# Tuning a nanobody against a chromo domain protein

The target was a chromo domain-containing protein from Gamasina, possibly just one domain of it.

Target sequence: MVSAEEKKDELRSDGEKKEKKARGFERGLEAEKILGATDAAGELMFLMKWKDSSDADVVPAKVANVKCPQVVIKYYEERLVWDSSTCGKDKK

Starting nanobody: QVQLQESGGGLVQAGGSLRLSCAASGSPISNYLVTWYRQAPGKQREWVATMDTYGNIWYASSVEGRFTLSRDNAKNTVYLQMNSLKPEDTAVYYCNLYYGYDDYWGQGTQVTVSS

Computed backbone of the complex, before any changes:
């Protein structure tokens, strides 16, 4: 998340454009599935695909965990690797 | 303050190739998640590809295998190589840099694929 309060300081509080476009859940779209994850900026972010849309954008995991927990749980379930009973998979 | 300039668009026949560029100034482009979107008239914006700050890349299924995203930090530029172009790839392509509260967009570059 943006612990740096987002911005460490007063970064851009004037002269430049500052149109914060709506992103993620602010657009009122329903989450379909997580396409990938990254910890850019020091926090976990998900690349979220939105239902009935060709669109995707990144959302903080902290937000997704609250707003669409079943989508998050499904993402992790699909990536579980069983330590000693994986049938025929040789990962890791 | 970051400024972006997309370039490389144009008219090309189906099956052809184009390489789009997104050049940044004001900050290293490697500090941002870089995403290409595209939008044709009257249609919703479509996600194309995203590169994170580590260089991991995700592509929309409609372009995977045909488009390749890459970054040249020395030129502070991200490229979208588009091969095997189809008429449905026709759109204005936009480059977006995102990190925290920073959300920068270029003006877009038109790609037109004729059959």
């Amino acid at each position: 998340m943006v612990s740096a309060e987002e911005k460490k300081d007063e970064l851009r509080s004037d002269g430049e454009k500052k149109e914060k476009k709506a992103r993620g859940f602010e657009r009122g779209l329903e989450a379909e599935k997580i396409l990938g994850a990254t910890d850019a900026a020091g926090e976990l972010m998900f690349l979220m695909k939105w239902k009935d849309s060709s669109d995707a954008d990144v959302v903080p995991a902290k937000v997704a965990n609250v707003k669409c927990p079943q989508v998050v749980i499904k993402y992790y379930e699909e990536r579980l690797v069983w330590d000693s009973s994986t049938c025929g998979k040789d990962k890791k | 303050q970051v400024q972006l300039q997309e370039s490389g668009g144009g008219l090309v026949q189906a099956g052809g190739s184009l390489r789009l560029s997104c050049a940044a100034s004001g900050s290293p482009i490697s500090n941002y998640l870089v995403t290409w979107y595209r939008q044709a008239p009257g249609k919703q914006r479509e996600w194309v590809a995203t590169m994170d700050t580590y260089g991991n890349i995700w592509y929309a299924s409609s372009v995977e295998g045909r488009f390749t995203l890459s970054r040249d930090n020395a030129k502070n530029t991200v490229y979208l190589q588009m091969n095997s172009l189809k008429p449905e790839d026709t759109a204005v392509y936009y480059c977006n840099l995102y990190y925290g509260y920073d959300d920068y967009w270029g003006q877009g570059t038109q790609v037109t694929v004729s059959s």

The site centered on the target's strand residues Leu35 to Asp39, Met45, Leu47 and Ala56 to Val58, bordered by loops carrying Arg23, Ala40, Ala41 and Ser54. The nanobody met it with its framework and three binding loops, CDR1 to CDR3.

Every structure and binding effect here was computed, not measured. Numbering runs sequentially along each chain, not by an antibody scheme, and residues are the binder's unless marked as the target's.

## 1. Tyrosine 98 to methionine, aspartate 102 to lysine

These CDR3 mutations neither helped nor hurt predicted binding, so the starting design remained the current lead. Tyr98 had rested against target Arg23, Met45 and Val58. In a shifted pose, Met98 met target Leu47 and Val58, perhaps a fair hydrophobic trade. Position 102 made no steady contact either way.

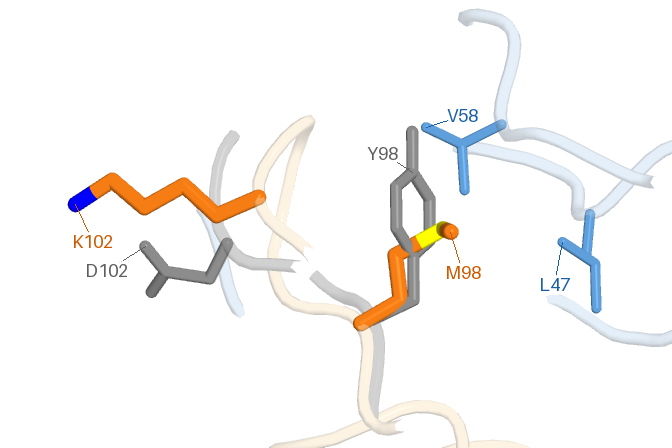
Tyrosine 98 to methionine and aspartate 102 to lysine, with old side chains gray, new ones orange, and target Leu47 and Val58 blue. Dashes in these pictures mark polar contacts in a single prediction; the text counts only contacts that most of the models share.

## 2. Leucine 33 to valine, tyrosine 54 to phenylalanine

Modeling suggested that this pair cost much of the affinity. Leu33 in CDR1 had touched target Val58, and Tyr54 in CDR2 had hydrogen-bonded to target Asp39. Valine is shorter and phenylalanine lacks the hydroxyl, so either might matter, but the variant could not be placed reliably.

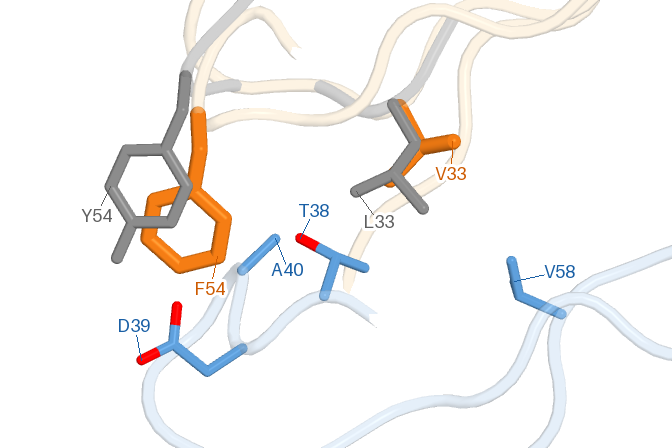
Leucine 33 to valine and tyrosine 54 to phenylalanine, overlaid near target Asp39 and Val58.

## 3. Aspartate 52 to arginine, asparagine 96 to aspartate

Once these mutations were made, the predicted interaction weakened. Asp52 in CDR2 had hydrogen-bonded to target Thr38. The longer arginine bonded to the backbone of target Ala37 instead, and the pose shifted. In CDR3, position 96 lost a faint contact with target Arg23.

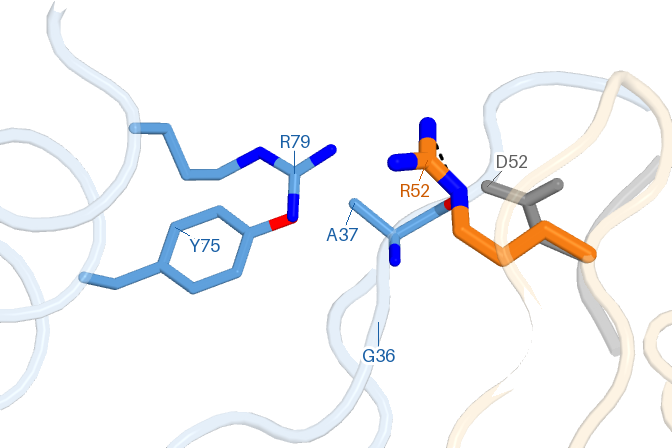
Aspartate 52 to arginine, with target Gly36 and Ala37.

## 4. Tyrosine 99 to arginine, aspartate 102 to asparagine

This CDR3 pair was predicted to be detrimental. Position 99 traded packing against target Ala41 for a hydrogen bond to the backbone of target Ala40, while position 102 stayed unengaged. The binder shifted, and framework Trp47 lost contact with target Asp55 and Ala56.

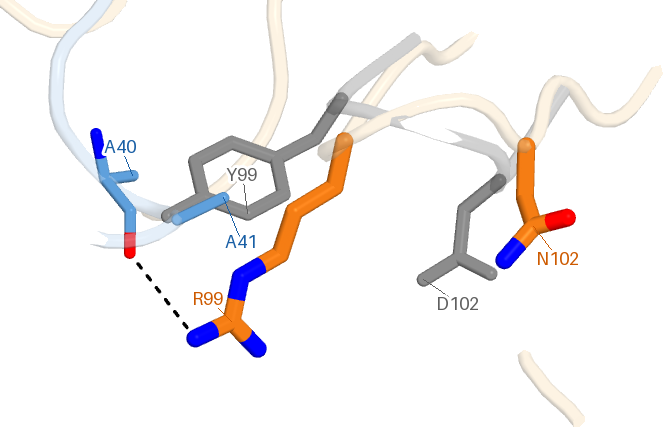
Tyrosine 99 to arginine and aspartate 102 to asparagine, with target Ala40 and Ala41.

## 5. Tyrosine 98 to tryptophan, tyrosine 99 to arginine

With these mutations, the binder was expected to bind about as before, and the lead stood. In a different pose, Trp98 lay against target Leu47, Asp57 and Val58, while Arg99 again bonded to the backbone of target Ala40. A large ring plausibly suited this partly hydrophobic surface.

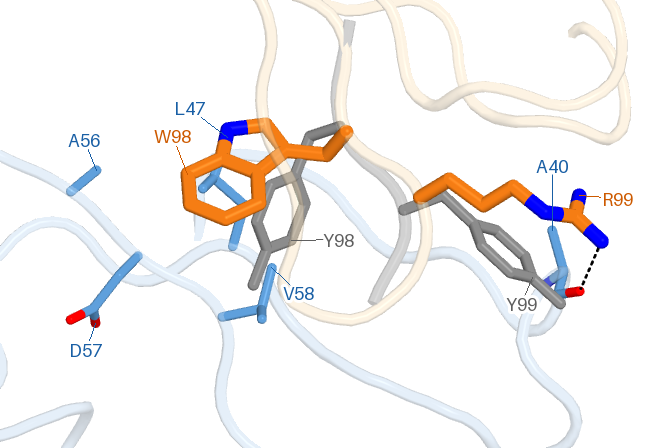
Tyrosine 98 to tryptophan and tyrosine 99 to arginine, with target Ala40, Leu47 and Val58.

## 6. Tyrosine 98 to arginine, tyrosine 99 to aspartate

This combination hurt predicted binding. Arg98 left target Met45 and Val58 for salt bridges with target Asp55 and Asp57, but sat near the positive target Arg23 and Arg27. Asp99 made a backbone hydrogen bond to target Arg23. Repulsion and lost framework contacts with target Ser54 may have outweighed the new bonds.

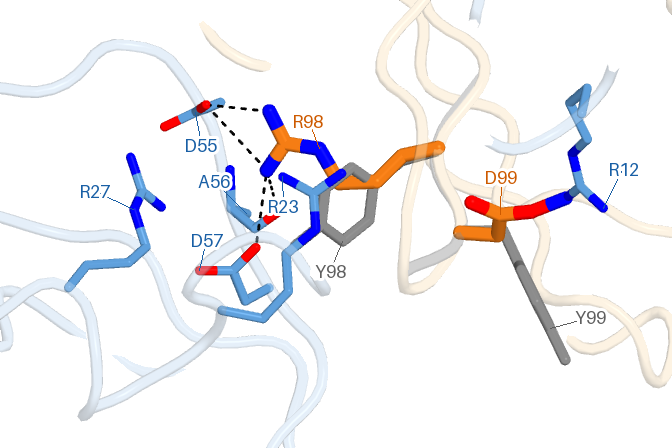
Tyrosine 98 to arginine and tyrosine 99 to aspartate, with target Arg23, Arg27, Asp55 and Asp57.

## 7. Asparagine 31 to leucine, tyrosine 54 to arginine

Modeling suggested that the binder gained affinity, and both mutations entered the current lead. The local contacts did not explain why: position 31 in CDR1 had no steady partner, and Arg54 only grazed target Asp39, losing tyrosine's hydrogen bond. Elsewhere, new hydrogen bonds joined Tyr101 to target Glu43 and the Arg45 backbone to target Ser54.

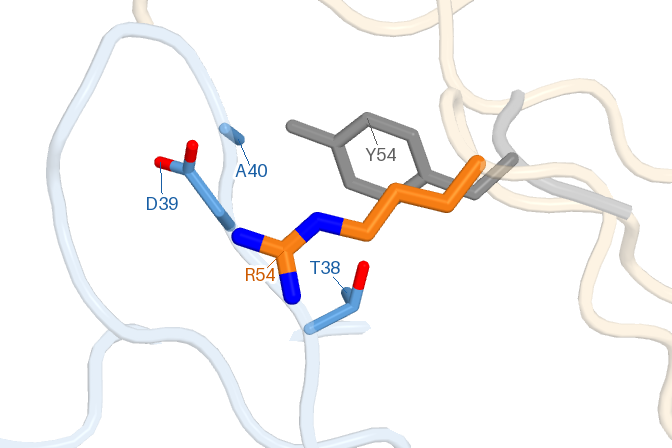
Tyrosine 54 to arginine, with target Thr38, Asp39 and Ala40.

## 8. Aspartate 52 to tyrosine, tyrosine 101 to valine

With this pair in place, the predicted interaction was badly undermined, and no trustworthy pose emerged. The mutations removed the side chains that had hydrogen-bonded to target Thr38 and Glu43, along with the CDR3 ring lying against target Pro60. This step could not separate those losses.

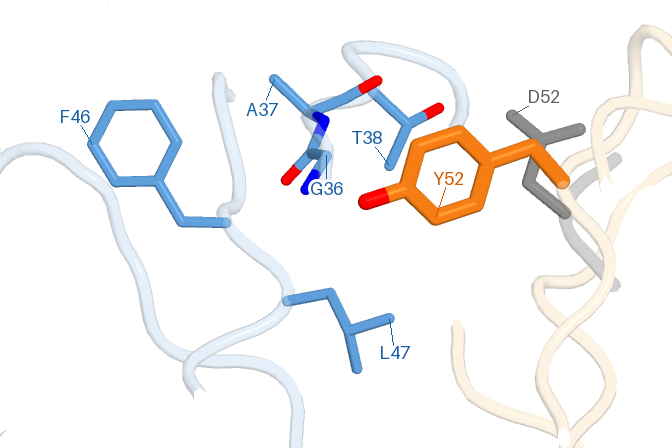
Aspartate 52 to tyrosine, with target Gly36, Ala37 and Thr38.

## 9. Tyrosine 99 to arginine, tyrosine 101 to methionine

These mutations were computed to be neutral and were not kept. Arg99 only brushed target Ala41, and Met101 held neither target Glu43 nor Pro60. That suggested neither tyrosine was essential.

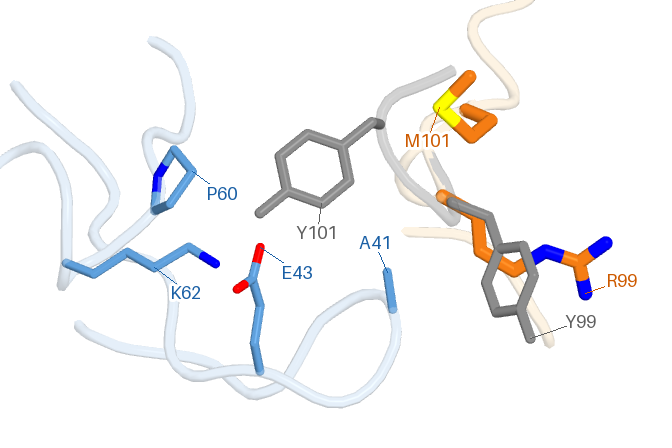
Tyrosine 99 to arginine and tyrosine 101 to methionine, with target Ala41, Glu43 and Pro60.

## 10. Tyrosine 98 to leucine, aspartate 102 to valine

This variant was expected to bind far less readily. Leu98 kept target Val58 but lost target Arg23 and Met45, and valine removed a salt bridge that Asp102 made with target Lys20 in this lead. The pose shifted too, breaking framework Tyr37's hydrogen bond to the backbone of target Ala56.

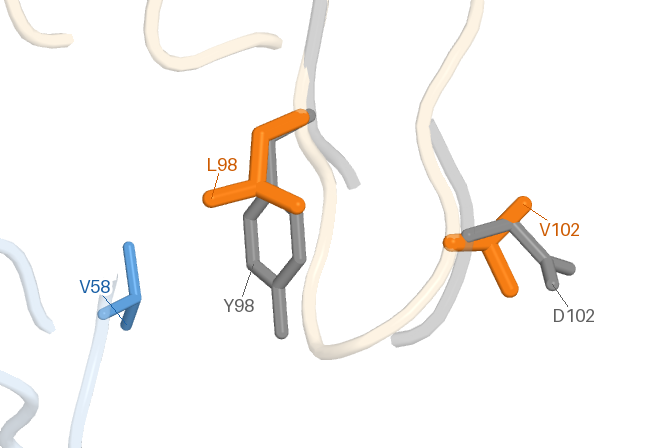
Tyrosine 98 to leucine and aspartate 102 to valine, with target Val58.

## 11. Arginine 54 to serine, aspartate 103 to serine

The two serines hurt predicted binding. Arg54 had only skimmed target Asp39, whereas Asp103 in CDR3 had formed a salt bridge with target Arg23. Neither short, uncharged replacement found a steady partner, and the binder adopted a different pose.

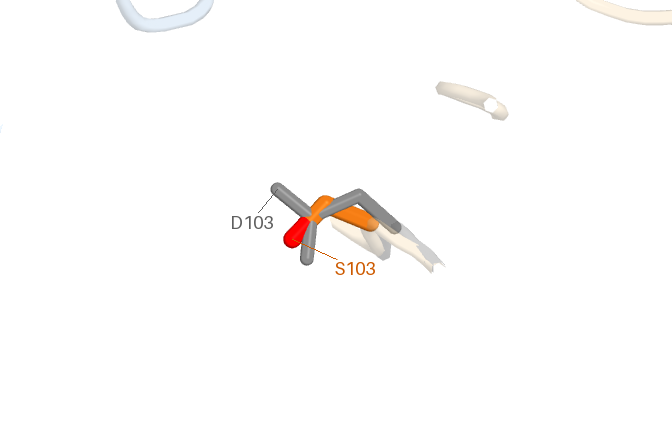
Aspartate 103 to serine, with no target residue close enough to draw.

## 12. Tyrosine 98 to arginine, tyrosine 101 to glycine

Modeling suggested a large loss of affinity, with no dependable pose. One mutation put a charge where a ring had covered target Met45 and Val58. The other removed the side chain touching target Glu43 and Pro60, and may have loosened CDR3.

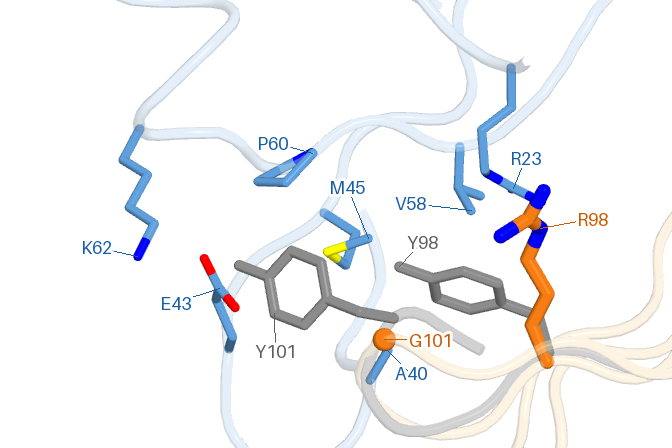
Tyrosine 98 to arginine and tyrosine 101 to glycine, overlaid near target Glu43, Met45, Val58 and Pro60.

## 13. Threonine 50 to leucine, tyrosine 98 to methionine

After these mutations, the predicted interaction was far weaker and the binder's placement uncertain. Thr50 in CDR2 had lightly touched target Leu47. Since Met98 was tolerated in step 1, suspicion fell on the bulkier Leu50, although the backgrounds differed.

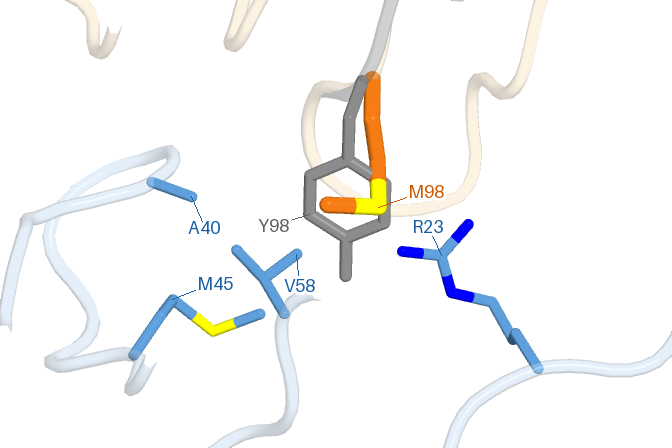
Tyrosine 98 to methionine, overlaid near target Arg23, Met45 and Val58.

## 14. Tyrosine 101 to leucine, aspartate 103 to glutamate

This pair was predicted to be strongly detrimental. Leu101 gave up target Glu43 and Pro60 for a glancing contact with target Ala41. Glu103 kept the negative charge but not the salt bridge to target Arg23. The pose shift may also have mattered, as framework Arg45 lost its bonds to target Ser54 and Asp55.

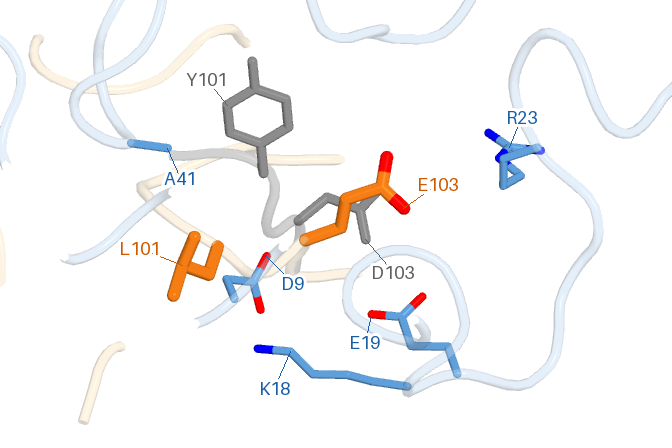
Tyrosine 101 to leucine and aspartate 103 to glutamate, with target Arg23 and Ala41.

## 15. Tyrosine 99 to glycine, tyrosine 104 to proline

The resulting binder was expected to bind much less readily. Gly99 replaced packing on target Ala41 with a backbone hydrogen bond, and position 104 had no steady contact before or after. Glycine and proline may have reshaped CDR3: the pose shifted, separating Leu33 from target Val58 and Trp47 from target Leu47.

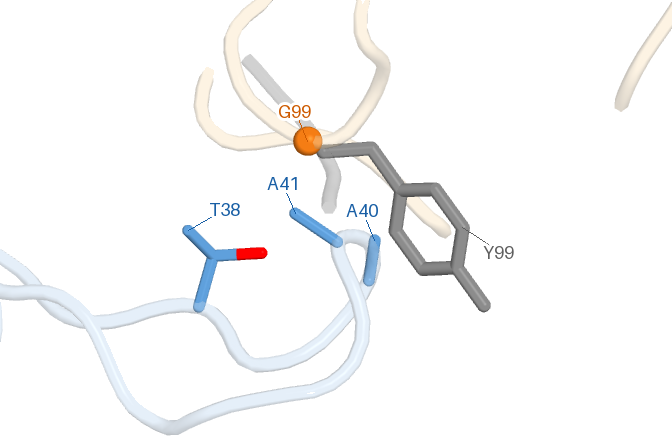
Tyrosine 99 to glycine, with target Thr38, Ala40 and Ala41.

## 16. Leucine 33 to phenylalanine, tyrosine 98 to glycine

These mutations severely hurt predicted binding and left no reliable pose. Both original side chains had pressed against target Val58, so enlarging one while deleting the other plausibly spoiled their shared fit.

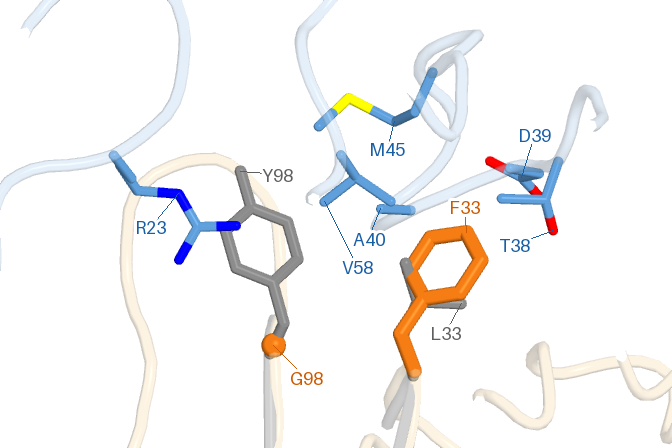
Leucine 33 to phenylalanine and tyrosine 98 to glycine, overlaid near target Thr38, Met45 and Val58.

## 17. Threonine 53 to arginine, tyrosine 101 to valine

Modeling suggested a gain in affinity, and this variant became the current lead. Thr53 in CDR2 had scarcely reached target Asp39, whereas the long, positive Arg53 formed a salt bridge with it. Val101 let go of target Glu43 and Pro60, but Asn96 gained a hydrogen bond to target Arg23, and Tyr99 one to the backbone of target Gly42. The salt bridge was a plausible cause, though neither mutation was tried alone.

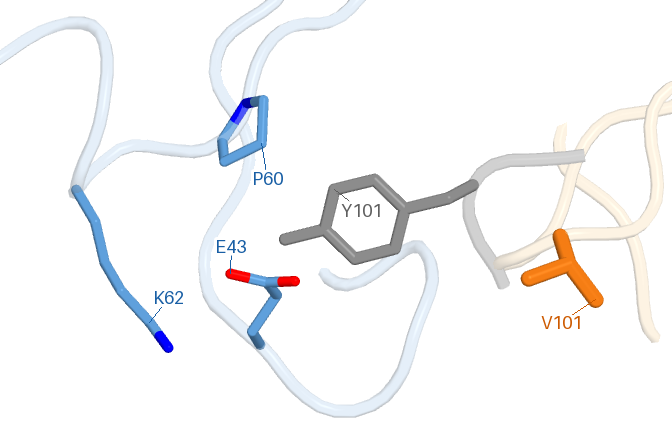
Tyrosine 101 to valine, with target Glu43, Pro60 and Lys62.

## 18. Tyrosine 99 to aspartate, aspartate 103 to serine

Once these mutations were made, the predicted interaction was roughly preserved, and the lead stayed unchanged. Asp99 exchanged tyrosine's contacts along target Ala40 to Gly42 for a backbone hydrogen bond with target Ala41. Target Arg23 lost both its salt bridge to position 103 and its bond to Asn96. The contacts did not explain why this cost so little.

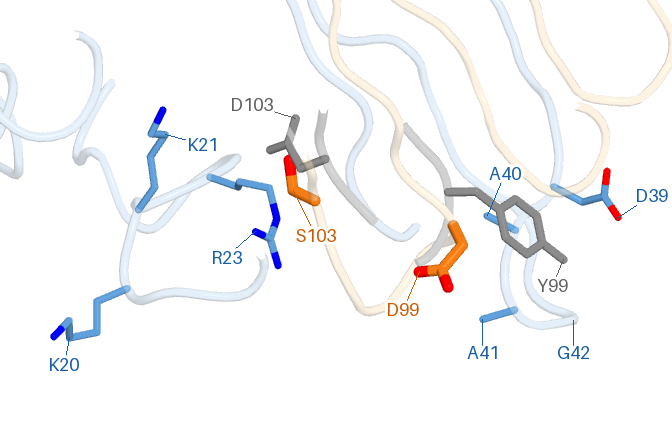
Tyrosine 99 to aspartate and aspartate 103 to serine, with target Arg23, Ala40, Ala41 and Gly42.

## What this target wants

The best design came from step 17 and carried Leu31, Arg53, Arg54 and Val101. It was predicted to bind far better than the start, with a confidently modeled interface.

Final sequence: QVQLQESGGGLVQAGGSLRLSCAASGSPISLYLVTWYRQAPGKQREWVATMDRRGNIWYASSVEGRFTLSRDNAKNTVYLQMNSLKPEDTAVYYCNLYYGVDDYWGQGTQVTVSS

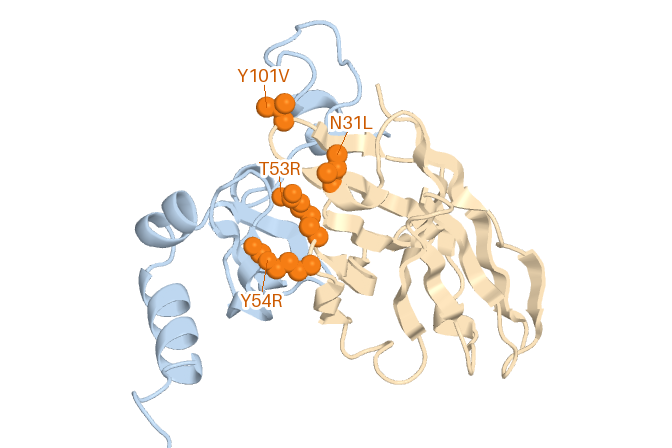
The final complex, with the target pale blue, the binder pale orange and the mutated side chains as orange spheres.

The predictions favor hydrophobic and aromatic cover for the target's strands: Trp47 and Trp58 on target Leu35 and Leu47, Leu33 on target Val58, and Tyr98 across target Met45 and Val58. Tyr37 adds a hydrogen bond to the target's backbone, though neither it nor the tryptophans were mutated. At position 98, tryptophan and, in one pairing, methionine were tolerated, while variants with arginine, leucine or glycine fared worse.

Around that core, they favor Asp52 bonded to target Thr38 and positive CDR2 side chains near target Asp39. Asp103 suits target Arg23, although its salt bridge was dispensable in one pairing, and positions 99 and 101 did not need tyrosine.

They disfavor bulky replacements at 50 and 52, resizing Leu33, and new glycines or prolines in CDR3. Because every mutation came with a partner, each of these preferences remains an inference.